# Mutating an antibody Fv against a GCAxxG family protein

The starting design is an antibody Fv, with heavy-chain (HC) and light-chain (LC) variable domains, set against a largely helical face of a C_GCAxxG_C_C family protein from a Synergistaceae bacterium. Nothing here is tested at the bench: all structures and binding effects come from computation.

Target sequence: MDKYFSEIINAAAEMARFNEAEYHLCSQGTLAALMDAFGIHNPDVLRSSTAFAGGCVRRGNVCGALSGALMFIGLLAGRDDLEMKDQAIRGMGYMDELYTKFEERYGSVICKDIQQKLYGRTFDLTKLEERDTLHEIMVEAPEGCPDVCGQAAKFAAETAIKILDAGHPFANSIVRI

Starting design: VH: QVQLVQSGAEVKKPGSSVKVSCKASGGIFRRYLFSWVRQAPGQGLEWMGWILVGPGYTNYAQKFQGRVIITADESSNTAYMELNSLKSEDTAVYYCAKRPYRQYDSSGGGDIWDLEIWGQGTMVTVSS VL: DIVLTQTPLSLPVSLGDQASISCRSSQSLEDLLGNTYLHWYLQKPGQSPKLLIYKVSNRASGVPDRFSGSGSGTDFTLKISRVEAEDLGVYFCSQSTLFGSTTFGAGTKLELK

Modelled complex:
């Protein structure tokens, strides 16, 4: 049991770190790593995560690593029927736990704040030359944004295991396409 | 047309090391998990470990922890298994096998388990 | 560690017979999402192992429908409805999750009487 969970958590973190370094859309790379680690195939959710990269459409707002991780928890614990008010409340509890862990780890959930802390500067990700600069740095300094994605995936995997172990009502409705 | 071609047979002395290669053709190499499995003459299959090529993340069987090193080289599309401190009981055929580890592999719509491919095997003989 | 116990270790048959091979796990192979990562391989003489059945009951591509897998929890069975000459060899059950270790049973040799 503990070894099985550790295997999932480590795989999610390592794949998320790799996805960010290689493919660069942090929300999508983090979400894809989590789905791969749990054996879930949902291309509609993966496509939907695109817009949250770069702090929501490259605006440097909420970190895409966190957004992608929260979308994964939403897949497991969110409601799929607007009439399910109790499920929305319970799901939000798990999402809040994940959000709080991430915020404690980095001191902020804002992409620009995290960049400043990690790199000593911010990047205007709407500009190609600034994206290229950040991407070169990610290759040379894996403890930056790739590590943030890895850590977000770790927190989300831990939260997901709690959801699944508790026998959450939606856990059995996850469909692998 | 995905194939795995392993390096040729080797004869080794006790205490030495062996490094078996497994060259992949077809597919996108970094999207695969490569496993190493050995089979002593007349005996069953024994899993040694695997690597996720992309991340470089490895998992080793406890029996081989500390003696086995699994690596992958993207520039040559080759996975490697190195076994150190060889003993006569390490005499076996060593197989590599690969499968995707990503749910969104662009090469197929099949389950990742059904996409598994095995190499031809490499005989390693350890004798004095 | 998970231990897989296969029975029988040797199964003599005549062509056309039904054959049945058992695999028992030391612990449940079901994950939290309800997947069961029990697989079957066939190794013919002089060849590499070949995947036959994955996740209990799913036939690999190209595997004839005379092969079927069943079971749950700790007890699993591979059946061959009518044995053909090409089915002779050693059958291994295996457990392998997406990112875990892999375990093999000791093997069952299917051979002519």
């Amino acid at each position: 049991m503990d070894k099985y969970f550790s295997e999932i958590i480590n795989a999610a973190a390592e794949m998320a770190r790799f996805n960010e370094a290689e493919y660069h859309l942090c929300s999508q790379g983090t979400l894809a790593a989590l789905m791969d680690a749990f054996g879930i195939h949902n291309p509609d959710v993966l496509r939907s995560s695109t817009a949250f990269a770069g702090g929501c459409v490259r605006r440097g707002n909420v970190c895409g690593a966190l957004s992608g991780a929260l979308m994964f928890i939403g897949l497991l614990a969110g409601r799929d029927d607007l009439e399910m008010k109790d499920q929305a409340i319970r799901g939000m509890g798990y999402m809040d736990e994940l959000y709080t862990k991430f915020e404690e780890r980095y001191g902020s959930v804002i992409c620009k704040d995290i960049q400043q802390k990690l790199y000593g500067r911010t990047f205007d990700l709407t500009k190609l030359e600034e994206r290229d600069t950040l991407h070169e740095i990610m290759v040379e300094a894996p403890e930056g944004c790739p590590d943030v994605c890895g850590q977000a995936a770790k927190f989300a995997a831990e939260t997901a295991i709690k959801i699944l172990d508790a026998g959450h009502p939606f856990a059995n409705s996850i469909v692998r396409i | 047309q995905v194939q795995l071609v392993q390096s040729g047979a080797e004869v080794k002395k006790p205490g030495s090391s062996v490094k078996v290669s497994c060259k992949a053709s077809g597919g996108i190499f970094r999207r695969y998990l490569f496993s190493w499995v050995r089979q002593a003459p007349g005996q069953g299959l024994e899993w040694m470990g695997w690597i996720l090529v992309g991340p470089g993340y490895t998992n080793y069987a406890q029996k081989f922890q500390g003696r086995v090193i699994i690596t992958a080289d993207e520039s040559s599309n080759t996975a490697y298994m190195e076994l150190n401190s060889l003993k006569s009981e390490d005499t076996a055929v060593y197989y590599c096998a690969k499968r995707p580890y990503r749910q969104y592999d662009s090469s197929g719509g099949g389950d990742i388990w059904d996409l598994e491919i095995w190499g031809q095997g490499t005989m390693v003989t350890v004798s004095s | 560690d998970i231990v897989l116990t296969q029975t029988p270790l040797s199964l003599p048959v005549s062509l056309g017979d039904q054959a049945s091979i058992s695999c028992r796990s030391s612990q449940s192979l079901e994950d939290l999402l309800g997947n069961t990562y029990l697989h079957w391989y066939l190794q013919k003489p002089g060849q590499s192992p070949k995947l036959l059945i994955y996740k209990v009951s799913n036939r690999a591509s190209g595997v004839p429908d005379r092969f079927s897998g069943s079971g749950s929890g700790t007890d699993f069975t591979l059946k061959i409805s009518r044995v053909e000459a090409e089915d002779l060899g050693v059958y291994f059950c295996s457990q392998s999750t997406l990112f875990g270790s892999t375990t093999f049973g000791a093997g069952t040799k299917l051979e002519l009487k």

Numbering runs sequentially along each chain, without an antibody numbering scheme. Binder residues carry HC or LC; all others belong to the target.

HC Pro55, HC Tyr57 and HC Tyr101 lie along the helix bearing Glu14, Met15 and Phe18, while CDR-H3 continues past Asp36 to the loop at His41. LC Phe99 bridges Ala11, Met15, Asp36 and Ala37, and CDR-L1 covers Tyr4, Phe5, Phe38 and Leu164. Each step is compared with the working design, the best so far.

## Step 1: HC Ser106

Mutating HC serine 106 to valine gives a better predicted binder. Neither side chain makes steady contact with the target. Elsewhere, HC Arg30 trades packing on Glu22 for packing and a hydrogen bond with Tyr23, and HC Tyr57 leaves Asn10. Branched valine may restrict the shape of CDR-H3, but the contacts offer no direct explanation. The mutation enters the working design.

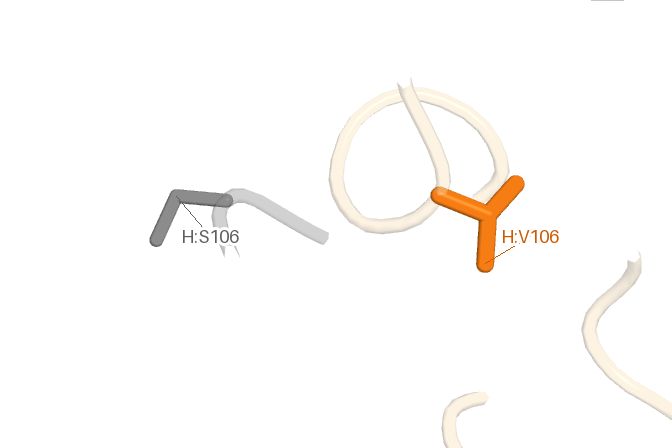
HC serine 106 to valine, with the old side chain gray and the new one orange; target residues, blue in the close-ups, are too distant to appear here. Throughout, dashed lines are the polar contacts of just the one model drawn; the text follows the consensus of the predictions, so the two can differ.

## Step 2: HC Pro55, Tyr101 and Ser107

With HC proline 55 changed to asparagine, tyrosine 101 to serine and serine 107 to asparagine, the Fv is predicted to bind far worse. HC Pro55 packs against Met15 and Phe18, HC Tyr101 also covers Met15, and HC Ser107 only grazes His41. The variant cannot be placed reliably on the target. Small polar groups plausibly cover this hydrophobic patch poorly, though no single mutation can be blamed.

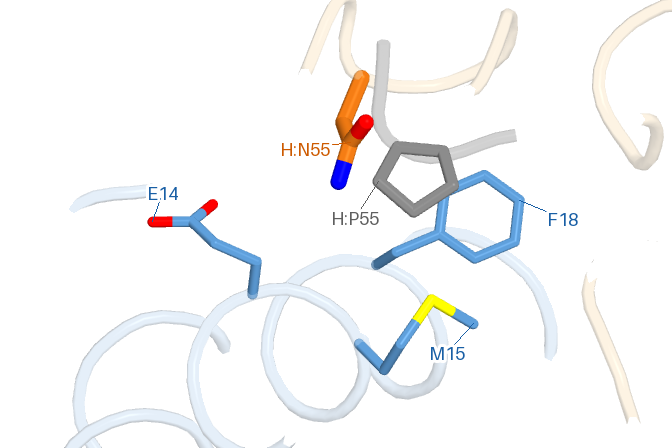
HC proline 55 to asparagine, near Glu14, Met15 and Phe18.

## Step 3: HC Tyr57, Gln103 and Tyr104

Changing HC tyrosine 57 to asparagine, glutamine 103 to lysine and tyrosine 104 to histidine makes a much poorer predicted binder. In the working design, HC Tyr57 rests on Glu14 and HC Tyr104 on Leu46, while HC Gln103 forms backbone hydrogen bonds with Asp36 and His41. No trustworthy pose emerges. Shrinking both tyrosines may cost packing, and lysine may suit its site poorly despite the nearby Asp36.

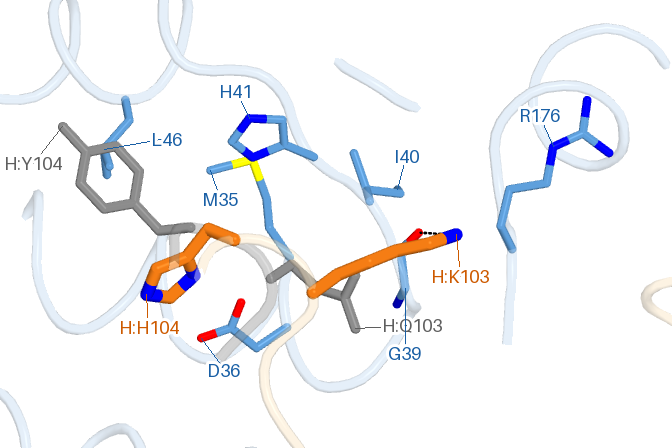
HC glutamine 103 to lysine and tyrosine 104 to histidine, near Asp36, His41, Leu46 and Arg176.

## Step 4: HC Pro55

HC proline 55 to methionine, made alone, is predicted to bind much worse. The proline's contacts with Met15 and Phe18 give way to an uncertain pose. Methionine is hydrophobic too, so that property is apparently insufficient. Proline's compact ring probably both fits the patch and holds CDR-H2 in shape, which neither methionine nor asparagine would reproduce.

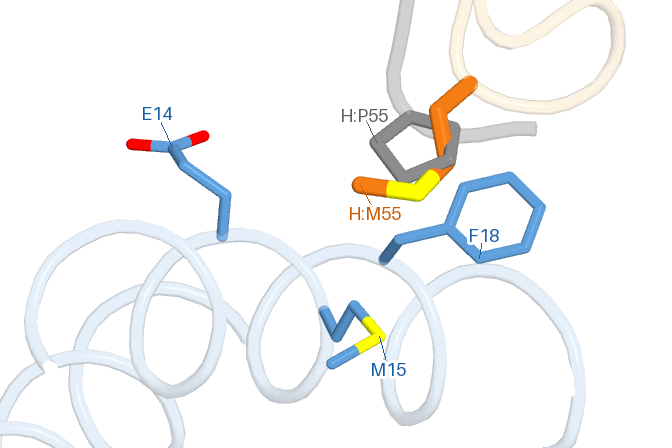
HC proline 55 to methionine, beside Glu14, Met15 and Phe18.

## Step 5: LC Leu32 and Ser101

Pairing LC leucine 32 to serine with LC serine 101 to isoleucine yields a far poorer predicted binder. LC Leu32 sits against Phe5, Leu164 and Asp165, whereas LC Ser101 merely brushes Lys3 and Glu7. The variant's position is unresolved. Lost hydrophobic packing is a likely cause, but isoleucine beside charged residues could also contribute.

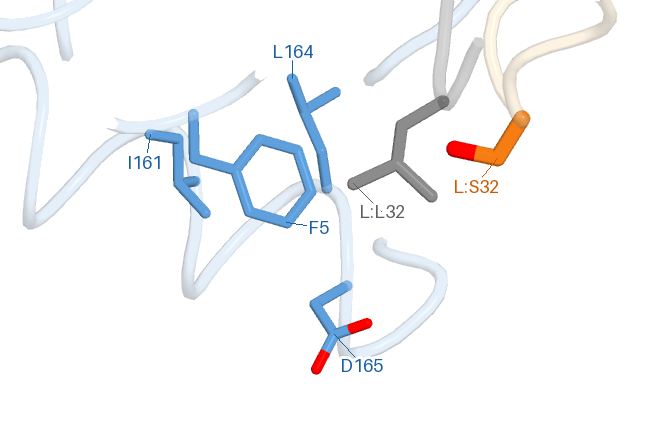
LC leucine 32 to serine, overlaid on the earlier pose with Phe5, Ile161, Leu164 and Asp165.

## Step 6: HC Gly54 and Asn59

The Fv is predicted to bind far worse when HC glycine 54 becomes leucine and HC asparagine 59 becomes tyrosine. The original residues just reach Phe18 and Glu7, respectively, and the enlarged pair gives no dependable pose. A light contact need not mean spare room: either side chain may crowd the helix, and glycine may permit a turn that leucine resists.

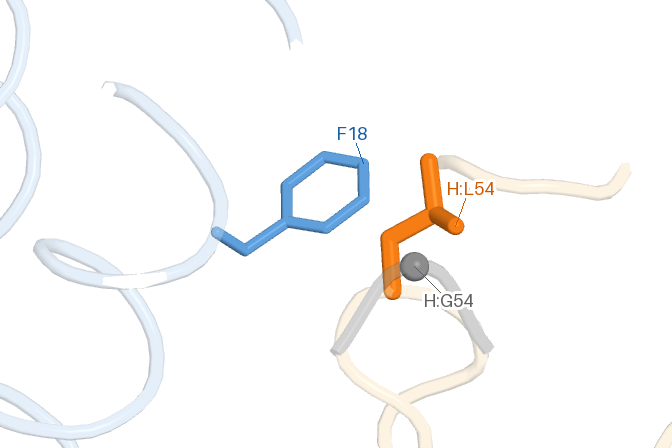
HC glycine 54 to leucine, next to Phe18.

## Step 7: LC Ser101

After LC serine 101 is mutated to threonine, the Fv is predicted to bind about as well as before. Both residues skim Lys3 and Glu7, and threonine preserves the small polar character. Hydrogen bonds from HC Arg102 to Tyr23 and from the HC Gln103 backbone to His41 disappear without evident cost. The working design keeps serine.

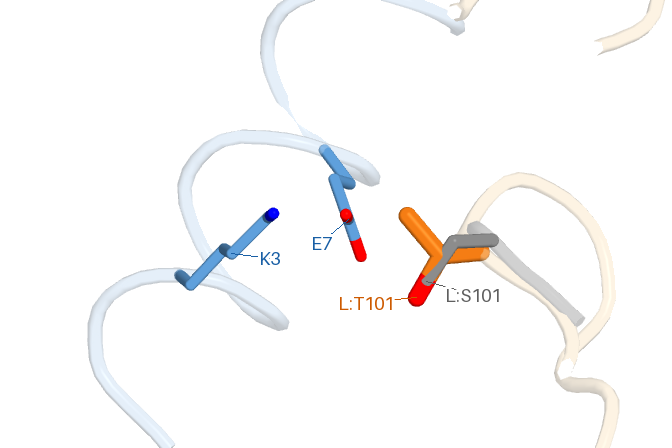
LC serine 101 to threonine, with Lys3 and Glu7.

## Step 8: HC Tyr101, LC Tyr37 and LC Leu98

Together, HC tyrosine 101 to methionine, LC tyrosine 37 to glutamine and LC leucine 98 to valine produce a much poorer predicted binder. HC Met101 only grazes Met15, where the tyrosine packs. LC Gln37 loses a faint contact with Tyr4, and LC Val98 loses those along Asp36 to Gly39. HC Gln103 also releases Asp36. Gains elsewhere, including a salt bridge from HC Arg102 to Asp36, seem unable to offset the thinner packing.

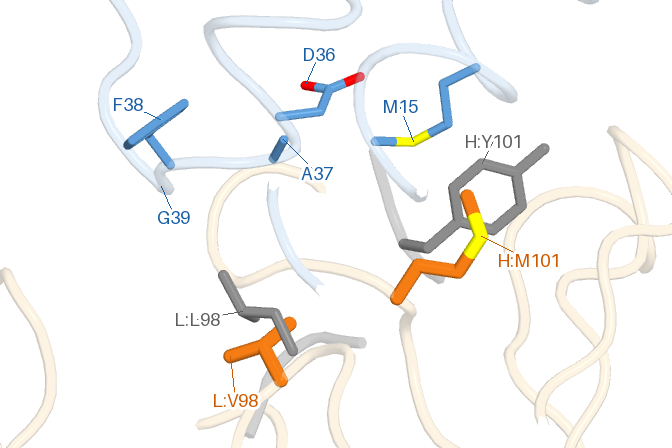
HC tyrosine 101 to methionine and LC leucine 98 to valine, with Met15 and Asp36 through Gly39.

## Step 9: LC Leu33

LC leucine 33 to threonine is predicted to bind far worse. The leucine packs against Phe38 and Leu164, and without it no convincing pose is found. Threonine, shorter and partly polar, probably cannot fill this hydrophobic site. As the only mutation, it accounts for the decline.

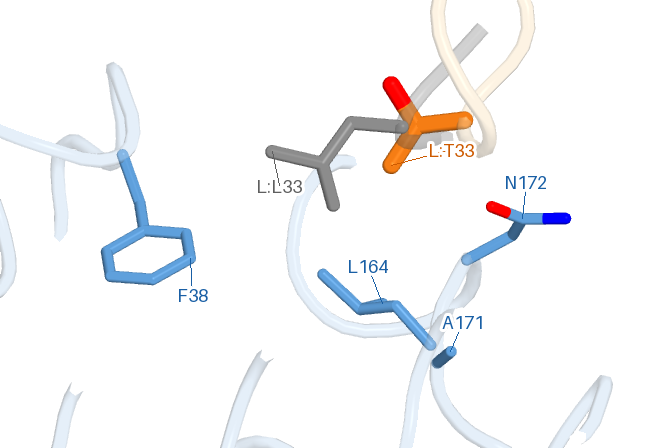
LC leucine 33 to threonine, overlaid on the earlier pose near Phe38 and Leu164.

## Step 10: HC Ser107 and LC Phe99

Combining HC serine 107 to alanine with LC phenylalanine 99 to histidine gives a far poorer predicted binder. HC Ser107 hardly meets His41, but LC Phe99 nestles among Ala11, Met15, Asp36 and Ala37. The variant has no reliable placement. A smaller, polar ring in this mostly nonpolar site is the likelier cause, although the mutations are not separated.

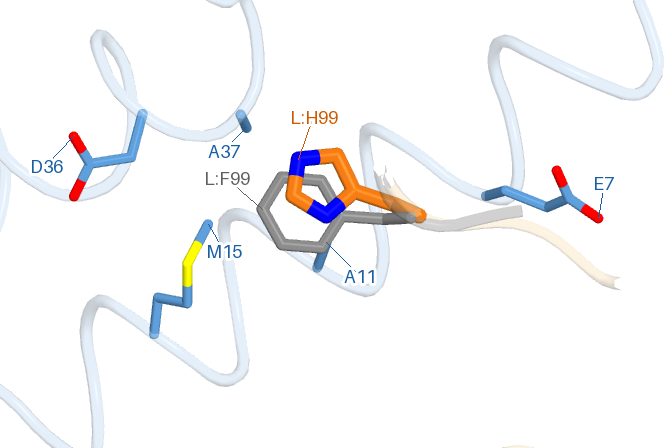
LC phenylalanine 99 to histidine, among Glu7, Ala11, Met15, Asp36 and Ala37.

## Step 11: HC Pro55 and LC Ser101

HC proline 55 to methionine, now with LC serine 101 to arginine, is predicted to bind much worse. With the pose uncertain, neither packing on Met15 and Phe18 nor an arginine pairing with Glu7 can be established. The methionine suffices for such a drop in step 4, so this shows only that arginine does not rescue it.

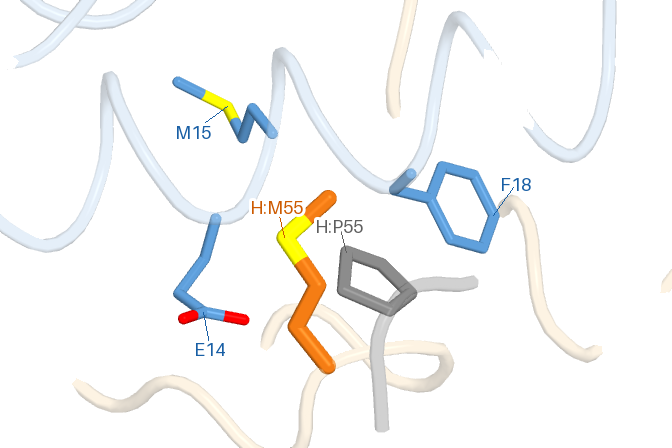
HC proline 55 to methionine, facing Glu14, Met15 and Phe18.

## Step 12: HC Arg31 and Gln103

When HC arginine 31 becomes asparagine and HC glutamine 103 becomes valine, the Fv is predicted to bind better. HC Asn31 grazes Tyr23 just as the arginine does. HC Val103 retains the backbone hydrogen bonds to Asp36 and His41 and the packing on Asp36 and Gly39, while exchanging side-on contact with Ile40 and His41 for Met35 and Ile177. HC Arg102 gives up its hydrogen bond to Tyr23 and forms a salt bridge with Asp36, and HC Arg30 stops packing on Tyr23.

Backbone bonds do not require glutamine's amide, so a compact nonpolar side chain plausibly adds hydrophobic contact at little cost. The credit cannot be divided, and both mutations are carried forward.

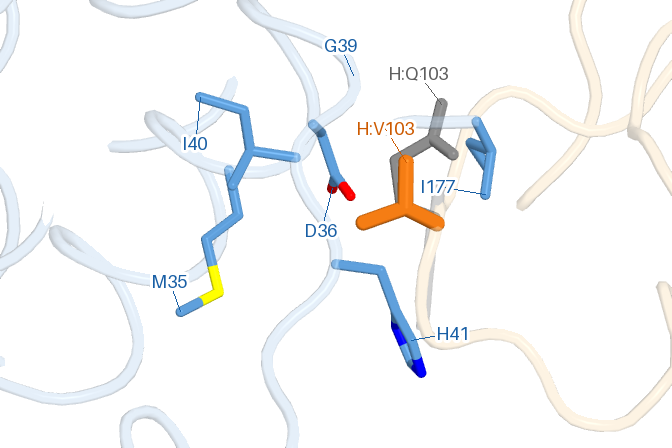
HC glutamine 103 to valine, with Met35, Asp36, Gly39, Ile40, His41 and Ile177.

## Step 13: LC Leu98

Mutating LC leucine 98 to phenylalanine makes a poorer predicted binder. Leucine lies lightly along Asp36 to Gly39, whereas the ring packs against Ile177, and LC Leu33 loses Phe38. A new contact is thus no guarantee of improvement. Leucine may simply fit best, with phenylalanine too bulky and the valine of step 8 too short.

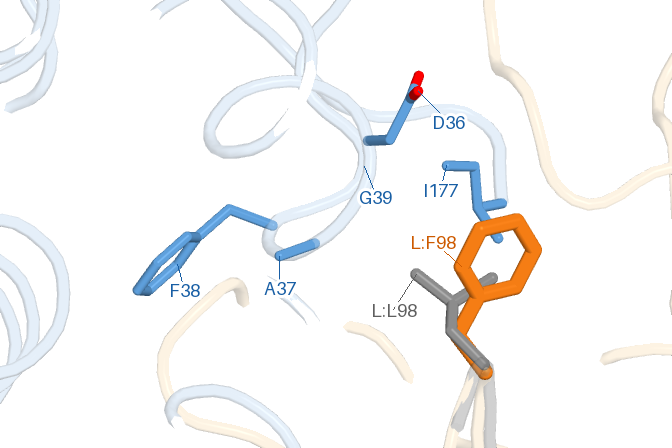
LC leucine 98 to phenylalanine, with Asp36 through Gly39 and Ile177.

## Step 14: HC Gly56, LC Tyr37 and LC Thr97

HC glycine 56 to arginine, LC tyrosine 37 to glutamine and LC threonine 97 to phenylalanine together give a better predicted binder. Neither HC Arg56 nor LC Gln37 contacts the target steadily. LC Phe97 packs on Tyr4, as the threonine does, but offers a broader aromatic surface. Tyr4 swaps a hydrogen bond with LC Asp31 for one with the LC Leu32 backbone, and HC Tyr57 gains Asn10 and Ala11.

Improved packing around Tyr4 is a reasonable inference, though no mutation is isolated. LC Leu33 again loses Phe38, so that loss alone is unlikely to explain step 13. Likewise, LC Gln37 is tolerated here, which points toward its companions in step 8. All three mutations are kept.

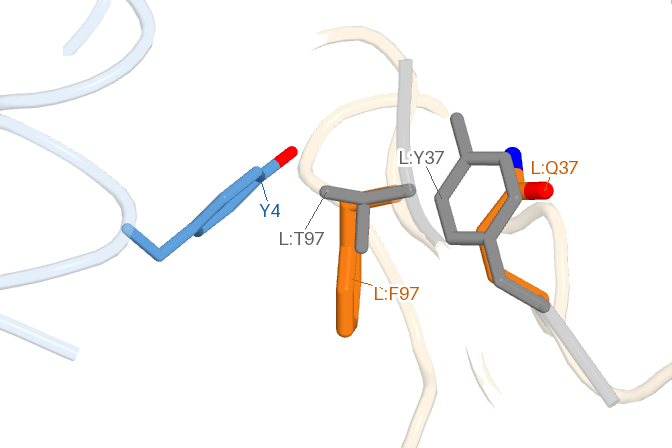
LC threonine 97 to phenylalanine and tyrosine 37 to glutamine, around Tyr4.

## The resulting design

The design from step 14 is the best overall. It carries HC Asn31, HC Arg56, HC Val103, HC Val106, LC Gln37 and LC Phe97, has a confidently modelled interface, and is predicted to bind far better than the starting Fv.

Final design: VH: QVQLVQSGAEVKKPGSSVKVSCKASGGIFRNYLFSWVRQAPGQGLEWMGWILVGPRYTNYAQKFQGRVIITADESSNTAYMELNSLKSEDTAVYYCAKRPYRVYDVSGGGDIWDLEIWGQGTMVTVSS VL: DIVLTQTPLSLPVSLGDQASISCRSSQSLEDLLGNTQLHWYLQKPGQSPKLLIYKVSNRASGVPDRFSGSGSGTDFTLKISRVEAEDLGVYFCSQSFLFGSTTFGAGTKLELK

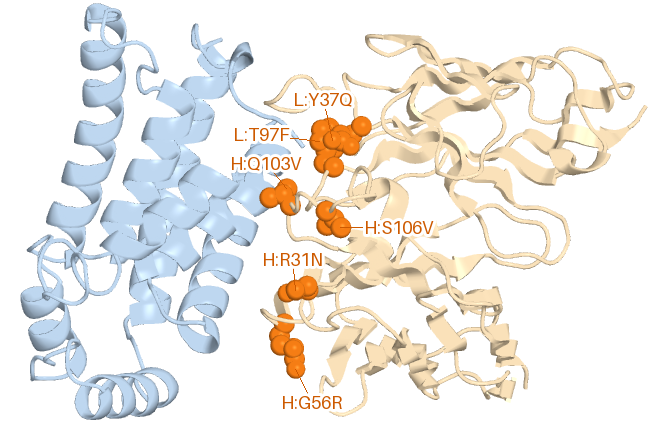
The final complex, with the target pale blue, the binder pale orange and the mutated side chains as orange spheres.

## What this target wants from a binder

The predictions favor close-fitting nonpolar cover over Met15 and Phe18: a compact, rigid proline at HC 55 and aromatic rings at HC 101 and LC 99, with HC Tyr57 lying further along the helix. Around Phe5, Ile40 and Leu164 they favor leucines at LC 32 and LC 33, and Tyr4 accepts a phenylalanine at LC 97. At Asp36, the favored arrangement combines a salt bridge from HC Arg102 with a backbone hydrogen bond from a compact hydrophobic residue at HC 103.

The clearest things to avoid, each shown by a single mutation, are methionine at HC 55, threonine at LC 33 and phenylalanine at LC 98. Combined mutations also caution against making the packing residues smaller or more polar, and against adding bulk at HC 54 and HC 59 together.